# Reading an antibody interface with acetyl-CoA carboxylase

The target is acetyl-CoA carboxylase from Bacillota, possibly a single domain of it: MNKDLEIIEGRIELLFKRVPGTQYRINVVNDRFDHTYNFFFQSQPQHQRIKSVPLHTYQEYDLSKLERLIEKLKTYTALNIEYTGFAGQKWPNSGKSIQNKVRNDEN

The starting antibody Fv, numbered sequentially along each chain, is: VH: EVQLVQSGAEVKKPGESLKISCKGSGYTDTRLILGWVRQMPGKGLEWMGLIVFSISIAEYSPSFQGQVTISADKSITTAYLQWSSLKASDTAMYYCARYGRMKTPDADSWGQGTLVTVSS VL: DIVMTQTPLSSPVTLGQPASISCRSSQSLLFRDGKNYLSWLQQRPGQPPRLLIYEASKRFSGVPDRFSGSGAGTDFTLKISRVEAEDVGVYYCMQDLQSPYTFGGGTKVEIK

Predicted complex (target, then binder):
Amino acid sequence: MNKDLEIIEGRIELLFKRVPGTQYRINVVNDRFDHTYNFFFQSQPQHQRIKSVPLHTYQEYDLSKLERLIEKLKTYTALNIEYTGFAGQKWPNSGKSIQNKVRNDEN
Amino acid sequence: EVQLVQSGAEVKKPGESLKISCKGSGYTDTRLILGWVRQMPGKGLEWMGLIVFSISIAEYSPSFQGQVTISADKSITTAYLQWSSLKASDTAMYYCARYGRMKTPDADSWGQGTLVTVSS
Amino acid sequence: DIVMTQTPLSSPVTLGQPASISCRSSQSLLFRDGKNYLSWLQQRPGQPPRLLIYEASKRFSGVPDRFSGSGAGTDFTLKISRVEAEDVGVYYCMQDLQSPYTFGGGTKVEIK
Repeated sequence: MNKDLEIIEGRIELLFKRVPGTQYRINVVNDRFDHTYNFFFQSQPQHQRIKSVPLHTYQEYDLSKLERLIEKLKTYTALNIEYTGFAGQKWPNSGKSIQNKVRNDEN
Repeated sequence: EVQLVQSGAEVKKPGESLKISCKGSGYTDTRLILGWVRQMPGKGLEWMGLIVFSISIAEYSPSFQGQVTISADKSITTAYLQWSSLKASDTAMYYCARYGRMKTPDADSWGQGTLVTVSS
Repeated sequence: DIVMTQTPLSSPVTLGQPASISCRSSQSLLFRDGKNYLSWLQQRPGQPPRLLIYEASKRFSGVPDRFSGSGAGTDFTLKISRVEAEDVGVYYCMQDLQSPYTFGGGTKVEIK
């Protein structure tokens, strides 16, 4: 059982309130300084700034391991997953470019 | 088959403490979420809160925040509902129910209930 | 908190005839994923509740097809096409859109 995935999913269950007019997403941050992948739950009510709450810090600084964790997470949730700090990187297994999100919010 | 088995009926006096349990028989998944529901005599259902086993964090209905403690022991797949000081108004049937993860329905499995009677 | 209002309070029906139960919510239960977060529960006398319908209209596993749910947004209906003796009990709507999850006041179905 992947303990990291259990923590991420458990926190999503508490945080995802389905408030009308609010956009929800997961943000995965590449912390190049600490060599971790930091997961955040983001909620943005219409016309308000994003609220970002920590889900988990993934300590395995290996993009291939992150790719497998993300694929398992996608079987659990349909929430949009955004990536910050991955500019110029590709997923090792799929070969696809990681859709890196600039600090600016989409909405 | 997966079942929720609750502890037996309790007869208590005001001011006493109480801890009742709900065990997931046949559950081995640490991602279990169990909620507690009160039914006062002759009344409807009231959601009290839930516990997310994987992170051992409870969420409470505002009406019950500070009135009860919800906890879990993952090693035996058991959730608890606890009072530090019972009141006569705590007399009710208490159910546990399984809450789904994002892809499964909520309240798809229910315990048999624990009758708590608090009288002076 | 989302307030759930059920009508009628009591629904006496002749065996084999239909029953219809209404539930209204104080705000829309439709989320942007296209789902209505409304469930129907049945509580037979002396028994715990059991899930009948979820997402407004989906029958839960093992639930007879005489039970059907409909509605969207704030207005929902549970129908029993032909009431049987075993259908006696109290029926609750429940919203699971947002915590605190809330229930309707219940509708007692009984054979007259």

Every structure and outcome here is computed, so each verdict comes from a predicted interface rather than an assay.

## Heavy Val52 to Asn

Does heavy Val52 to Asn favour or disfavour binding? It is predicted to disfavour binding strongly.

Heavy Val52, in CDR-H2, rests against Gly10 and Leu14 of a target helix. Glycine has no side chain, so it leaves a shallow patch that suits a compact hydrophobic partner. With asparagine, no reliable complex emerges, plausibly because its amide would be buried without hydrogen-bond partners. The starting design remains the baseline, our best design so far.

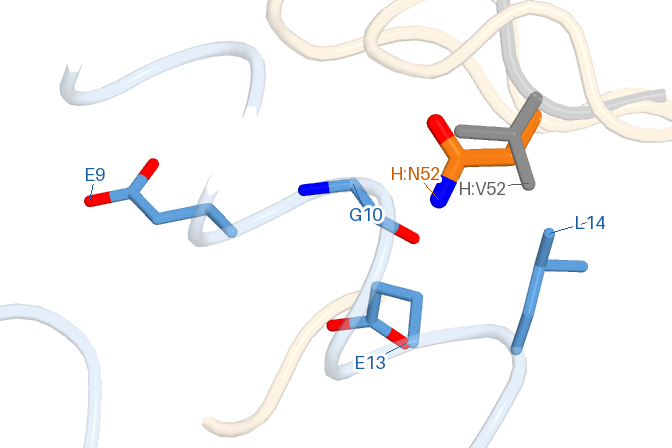
Heavy Val52 to Asn is overlaid on the earlier pose, with the old side chain gray, the new one orange, and target Gly10, Glu13 and Leu14 blue. Throughout, dashed lines are the polar contacts of just the one model drawn; the discussion ignores those that don't recur across predictions.

## Heavy Arg31 to Lys and heavy Ile57 to Tyr

How would you characterise heavy Arg31 to Lys together with heavy Ile57 to Tyr? It is unfavourable: predicted binding suffers greatly.

Heavy Arg31, in CDR-H1, forms a salt bridge with target Glu9, while heavy Ile57, in CDR-H2, leans on target Leu14. The variant cannot be placed with confidence. Lysine keeps the charge but shortens the reach, and tyrosine may crowd the helix. Either could be responsible, and neither is kept.

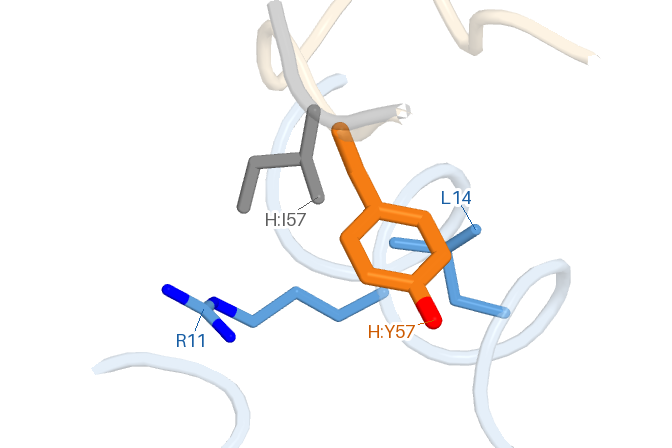
Heavy Ile57 to Tyr is overlaid on the earlier pose beside target Arg11 and Leu14.

## Heavy Val52 to Leu and light Ser99 to Glu

Does heavy Val52 to Leu with light Ser99 to Glu reduce binding? Yes, predicted binding falls sharply.

In the baseline, heavy Val52 meets target Gly10 and Leu14, and light Ser99, in CDR-L3, hydrogen-bonds to target Lys17. Glutamate might seem a natural partner for lysine, yet this variant has no dependable binding arrangement. Both new side chains are longer, and either may overfill its space. We keep neither.

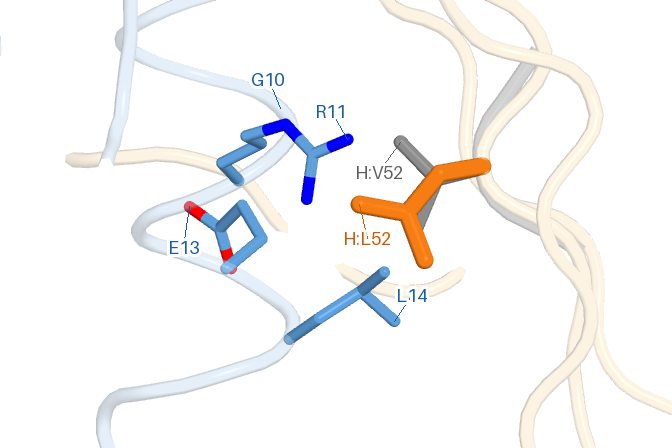
Heavy Val52 to Leu is overlaid on the earlier pose near target Gly10, Arg11, Glu13 and Leu14.

## Heavy Asp106 to Pro

If you tried heavy Asp106 to Pro, what would you anticipate? The prediction is an improvement.

Neither residue makes a lasting target contact from this CDR-H3 position, so direct contacts do not explain the gain. Elsewhere, light Gln98 acquires a hydrogen bond to the backbone of target Arg18, and heavy Lys103 stops packing against target Thr75. Proline removes a charge and restricts the backbone, which may help shape the loop. This variant becomes the baseline.

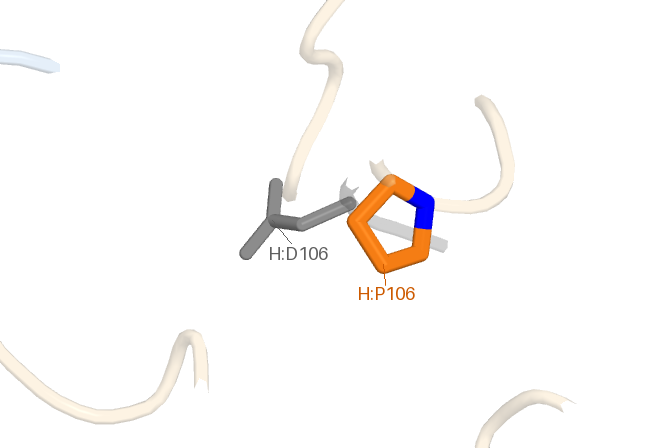
Heavy Asp106 to Pro is shown with no target residue near enough to draw.

## Light Tyr37 to Ser

Is binding favoured or disfavoured by light Tyr37 to Ser? It is heavily disfavoured in the prediction.

Light Tyr37, in CDR-L1, both lies against target Arg18 and hydrogen-bonds to it. Serine retains a hydroxyl but probably cannot reach as far, and it has no ring to support the arginine. No convincing complex is predicted, so tyrosine stays.

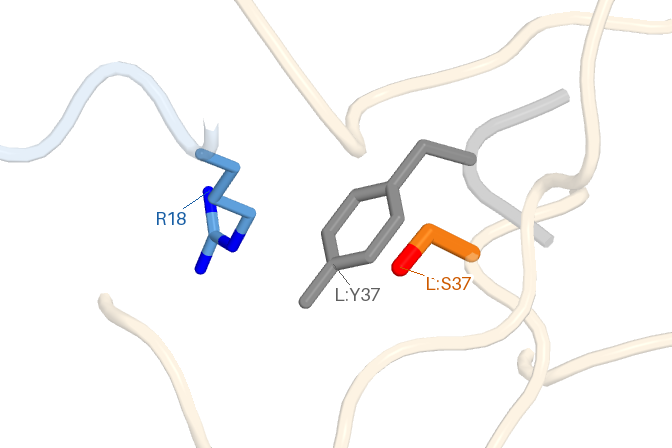
Light Tyr37 to Ser appears beside target Arg18.

## Heavy Arg101 to Leu

What is the effect of heavy Arg101 to Leu? It is very unfavourable: modelled binding suffers badly.

In the current baseline, this CDR-H3 arginine only grazes target Glu13, yet leucine leaves the antibody's placement uncertain. So slight a contact does not explain so large a loss. Perhaps the position needs a long, positive side chain near that glutamate. The baseline stands.

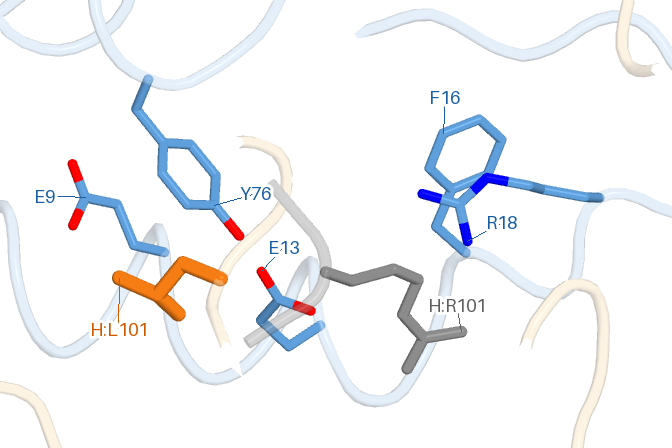
Heavy Arg101 to Leu is overlaid on the earlier pose among target Glu9, Glu13, Phe16, Arg18 and Tyr76.

## Light Phe31 to Leu and light Gln98 to Glu

Do light Phe31 to Leu and light Gln98 to Glu reduce binding? Yes, the pair is predicted to reduce it greatly.

Light Phe31, in CDR-L1, nestles against target Phe16, Arg18 and Tyr24. Light Gln98, in CDR-L3, hydrogen-bonds to the backbone of that same arginine. Leucine gives up a flat aromatic face, and glutamate gives up a side-chain hydrogen-bond donor. The variant yields no trustworthy pose, and we cannot divide the blame. Both mutations are dropped.

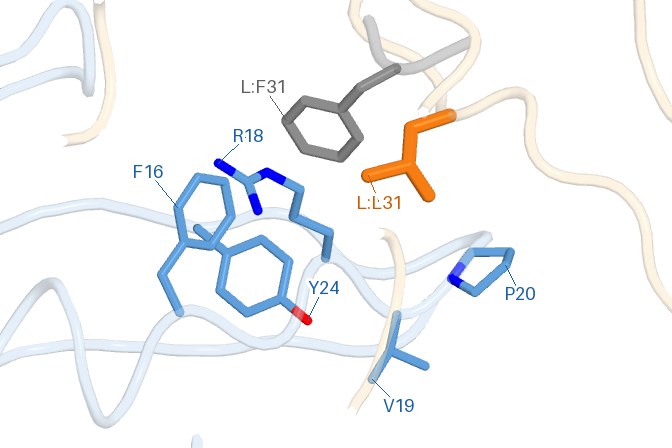
Light Phe31 to Leu is shown with target Phe16, Arg18, Val19, Pro20 and Tyr24.

## Light Tyr37 to Ile

What would you expect from light Tyr37 to Ile? The computed outcome is a steep decline.

Isoleucine offers hydrophobic bulk but cannot reproduce the tyrosine's hydrogen bond to target Arg18, and the complex is again unresolved. Since serine also fares poorly, the position probably needs ring and hydroxyl together. Tyrosine is retained.

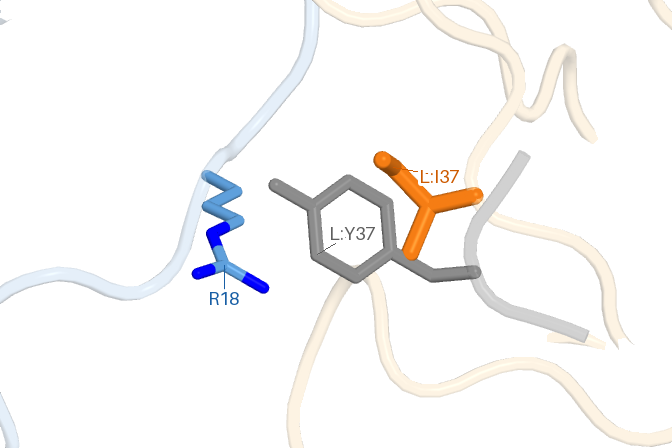
Light Tyr37 to Ile appears next to target Arg18.

## Heavy Val52 to Lys

Does heavy Val52 to Lys help or hinder binding? It is predicted to hinder it severely.

A long, charged side chain replaces the valine facing target Gly10 and Leu14, and no reliable pose results. Target Glu13 is nearby but apparently offers no rescue. Alongside the asparagine and leucine variants, this suggests a tight, nonpolar site. We keep valine.

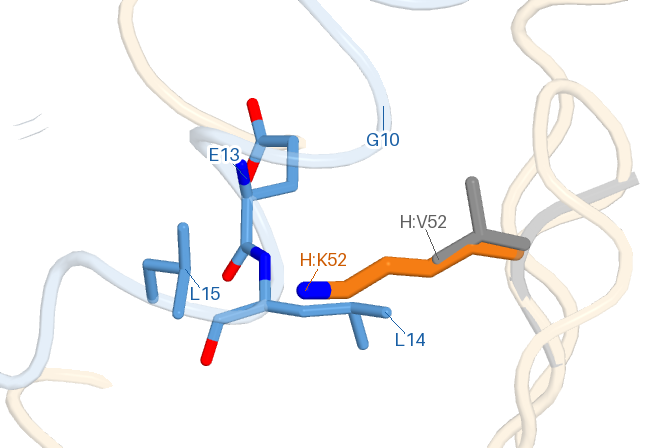
Heavy Val52 to Lys is overlaid on the earlier pose by target Gly10, Glu13, Leu14 and Leu15.

## Light Gln98 to Tyr

How would you describe the effect of light Gln98 to Tyr? It is unfavourable, with a large loss of predicted binding.

The glutamine hydrogen-bonds to the backbone of target Arg18, whereas the tyrosine variant cannot be positioned with any assurance. A rigid ring may fit poorly so close to the target's loop. The baseline is unchanged.

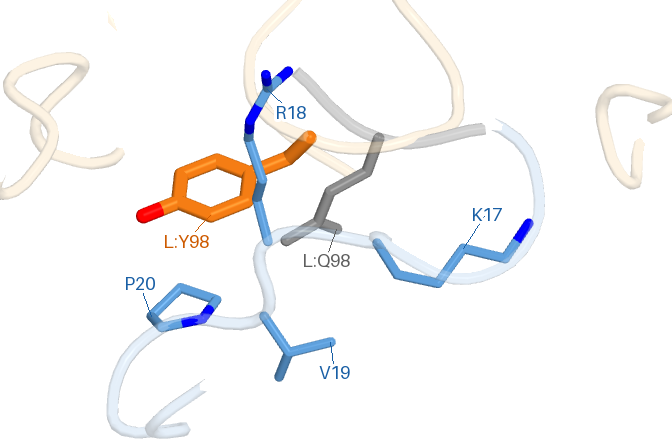
Light Gln98 to Tyr is shown alongside target Lys17, Arg18, Val19 and Pro20.

## Heavy Met102 to Tyr and light Arg32 to Ser

Does heavy Met102 to Tyr with light Arg32 to Ser weaken binding? No, predicted binding roughly holds.

Heavy Met102, in CDR-H3, touches target Phe16 and Tyr76; tyrosine shifts that footprint to target Tyr76, Thr77 and Ala78. In CDR-L1, light Arg32 rests on target Gln23, while serine finds no consistent partner. Heavy Lys103 also loses its packing against target Tyr76. The mutations may each be harmless, or their effects may cancel. Neither is carried forward.

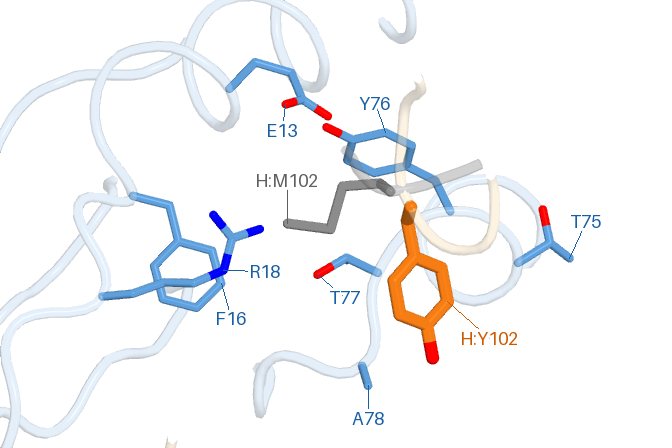
Heavy Met102 to Tyr is shown near target Phe16, Tyr76, Thr77 and Ala78.

## Light Arg32 to Asp

If you made light Arg32 to Asp, what outcome would you anticipate? Binding is predicted to improve.

The arginine's contact with target Gln23 gives way to a hydrogen bond between aspartate and the backbone of target Gly21. A short hydrogen-bond acceptor seems to suit this loop, even though light Ser99 loses its bond to target Lys17. The aspartate joins heavy Pro106 in the baseline.

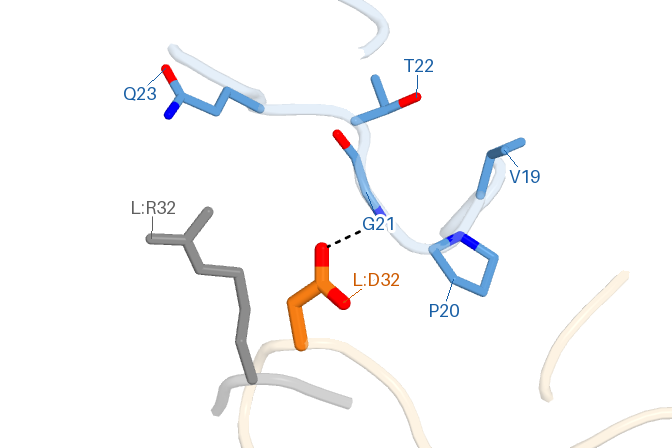
Light Arg32 to Asp appears beside target Pro20, Gly21, Thr22 and Gln23.

## Heavy Arg31 to Tyr and light Leu97 to Gly

Do heavy Arg31 to Tyr and light Leu97 to Gly favour or disfavour binding? Together they are predicted to disfavour it.

Heavy Arg31 trades its packing and salt bridge with target Glu9 for tyrosine packing against target Glu6. Light Leu97, in CDR-L3, supports target Arg18, but glycine merely brushes that residue and target Lys17. Elsewhere, heavy Lys103 loses contacts with target Lys74 and Thr77, and light Phe31 loses target Phe16. Either mutation could contribute, and both are set aside.

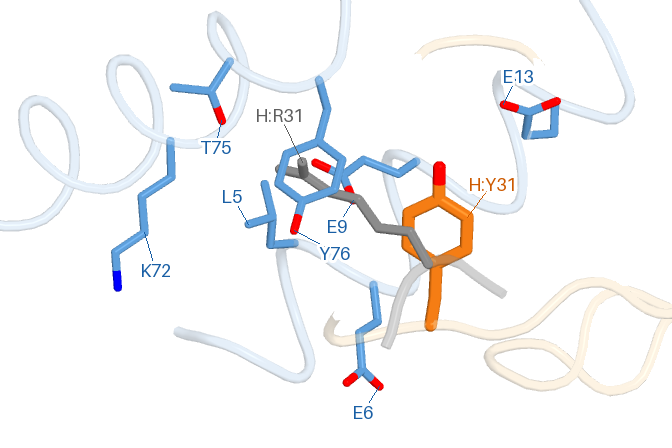
Heavy Arg31 to Tyr is shown among target Glu6, Glu9, Lys72, Thr75 and Tyr76.

## Heavy Ile33 to Val and heavy Arg101 to Lys

How would you characterise heavy Ile33 to Val combined with heavy Arg101 to Lys? It is favourable: modelled binding improves.

In CDR-H1, valine preserves the isoleucine's packing against target Glu13. Where the arginine only skims that glutamate, heavy Lys101 lies against target Glu13, Phe16 and Arg18. It hydrogen-bonds to the backbones of the first two, and its own backbone bonds to the first and third. Heavy Val52 also gains contact with target Glu13, and light Asp96 adds a backbone hydrogen bond to target Arg18.

There are possible costs: heavy Lys101 sits near the like charge of target Lys17, and heavy Met102 loses a backbone bond to target Glu13. The lysine's new contacts are suggestive, but no variant separates the two mutations. Both enter the baseline.

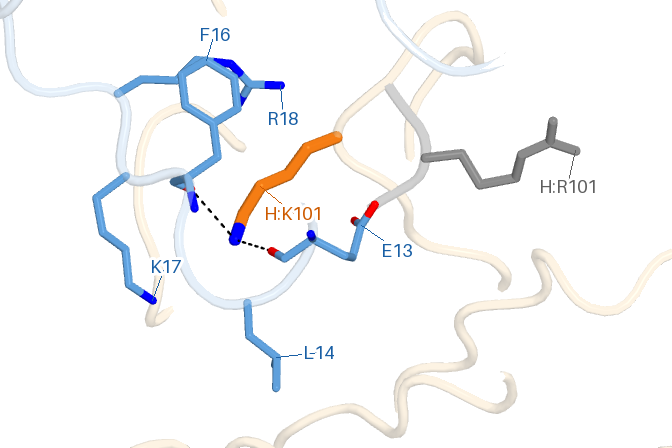
Heavy Arg101 to Lys is shown near target Glu13, Phe16, Lys17 and Arg18, with the old binder overlaid on the new pose.

## Heavy Lys101 to Asp

Does heavy Lys101 to Asp reduce binding? Yes, the predicted reduction is large.

The lysine's network with target Glu13, Phe16 and Arg18 disappears, leaving a negative charge beside the glutamate. Heavy Val33 and Val52 also lose contact with target Glu13, and heavy Arg31 loses its bond to the backbone of target Lys72. Hydrogen bonds regained by heavy Met102, heavy Lys103 and light Tyr37 do not compensate. Repulsion and shorter reach are likely causes, consistent with the earlier leucine result in pointing to a long, positive side chain. Lysine stays.

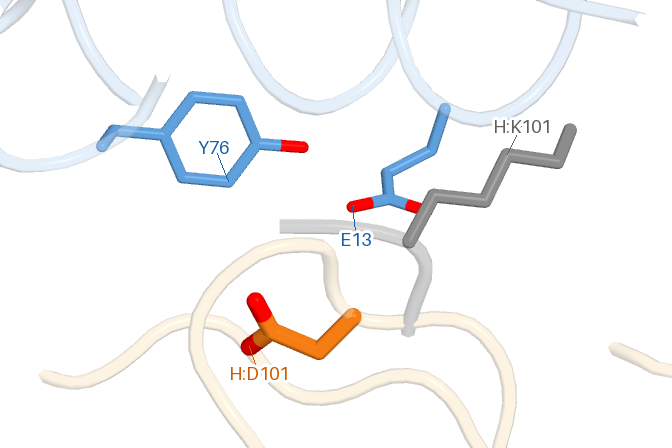
Heavy Lys101 to Asp is shown near target Glu13 and Tyr76, with the old binder overlaid on the new pose.

## Heavy Val33, Lys101 and Pro106 with light Asp32

The best design across these rounds carries heavy Ile33 to Val, heavy Arg101 to Lys, heavy Asp106 to Pro and light Arg32 to Asp. It ranks far above the start, and its interface is predicted with confidence.

Its sequence is: VH: EVQLVQSGAEVKKPGESLKISCKGSGYTDTRLVLGWVRQMPGKGLEWMGLIVFSISIAEYSPSFQGQVTISADKSITTAYLQWSSLKASDTAMYYCARYGKMKTPPADSWGQGTLVTVSS VL: DIVMTQTPLSSPVTLGQPASISCRSSQSLLFDDGKNYLSWLQQRPGQPPRLLIYEASKRFSGVPDRFSGSGAGTDFTLKISRVEAEDVGVYYCMQDLQSPYTFGGGTKVEIK

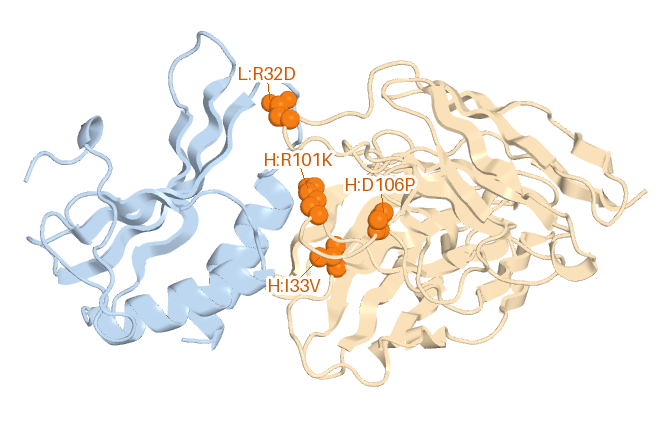
The whole final complex shows the target in pale blue, the binder in pale orange, and side chains that differ from the start as orange spheres.

So what does this target want from a binder? Along its helix at Gly10 and Leu14, the predictions favour a close hydrophobic fit, with compact heavy Val52 beside heavy Ile55 and Ile57. Near the helix's glutamates they favour long, positive side chains: heavy Arg31 pairs with target Glu9, and heavy Lys101 links target Glu13 to the following loop.

Around target Arg18, the favoured design keeps aromatic rings at light Phe31 and Tyr37, packing from light Leu97 and a hydrogen bond from light Gln98. The predictions also prefer a short acceptor, light Asp32, near target Gly21, and proline at heavy position 106, away from direct contact.

They argue against polar or bulky replacements for heavy Val52, an acidic or purely hydrophobic residue at heavy position 101, loss of the ring at light Tyr37, and a large aromatic in place of light Gln98.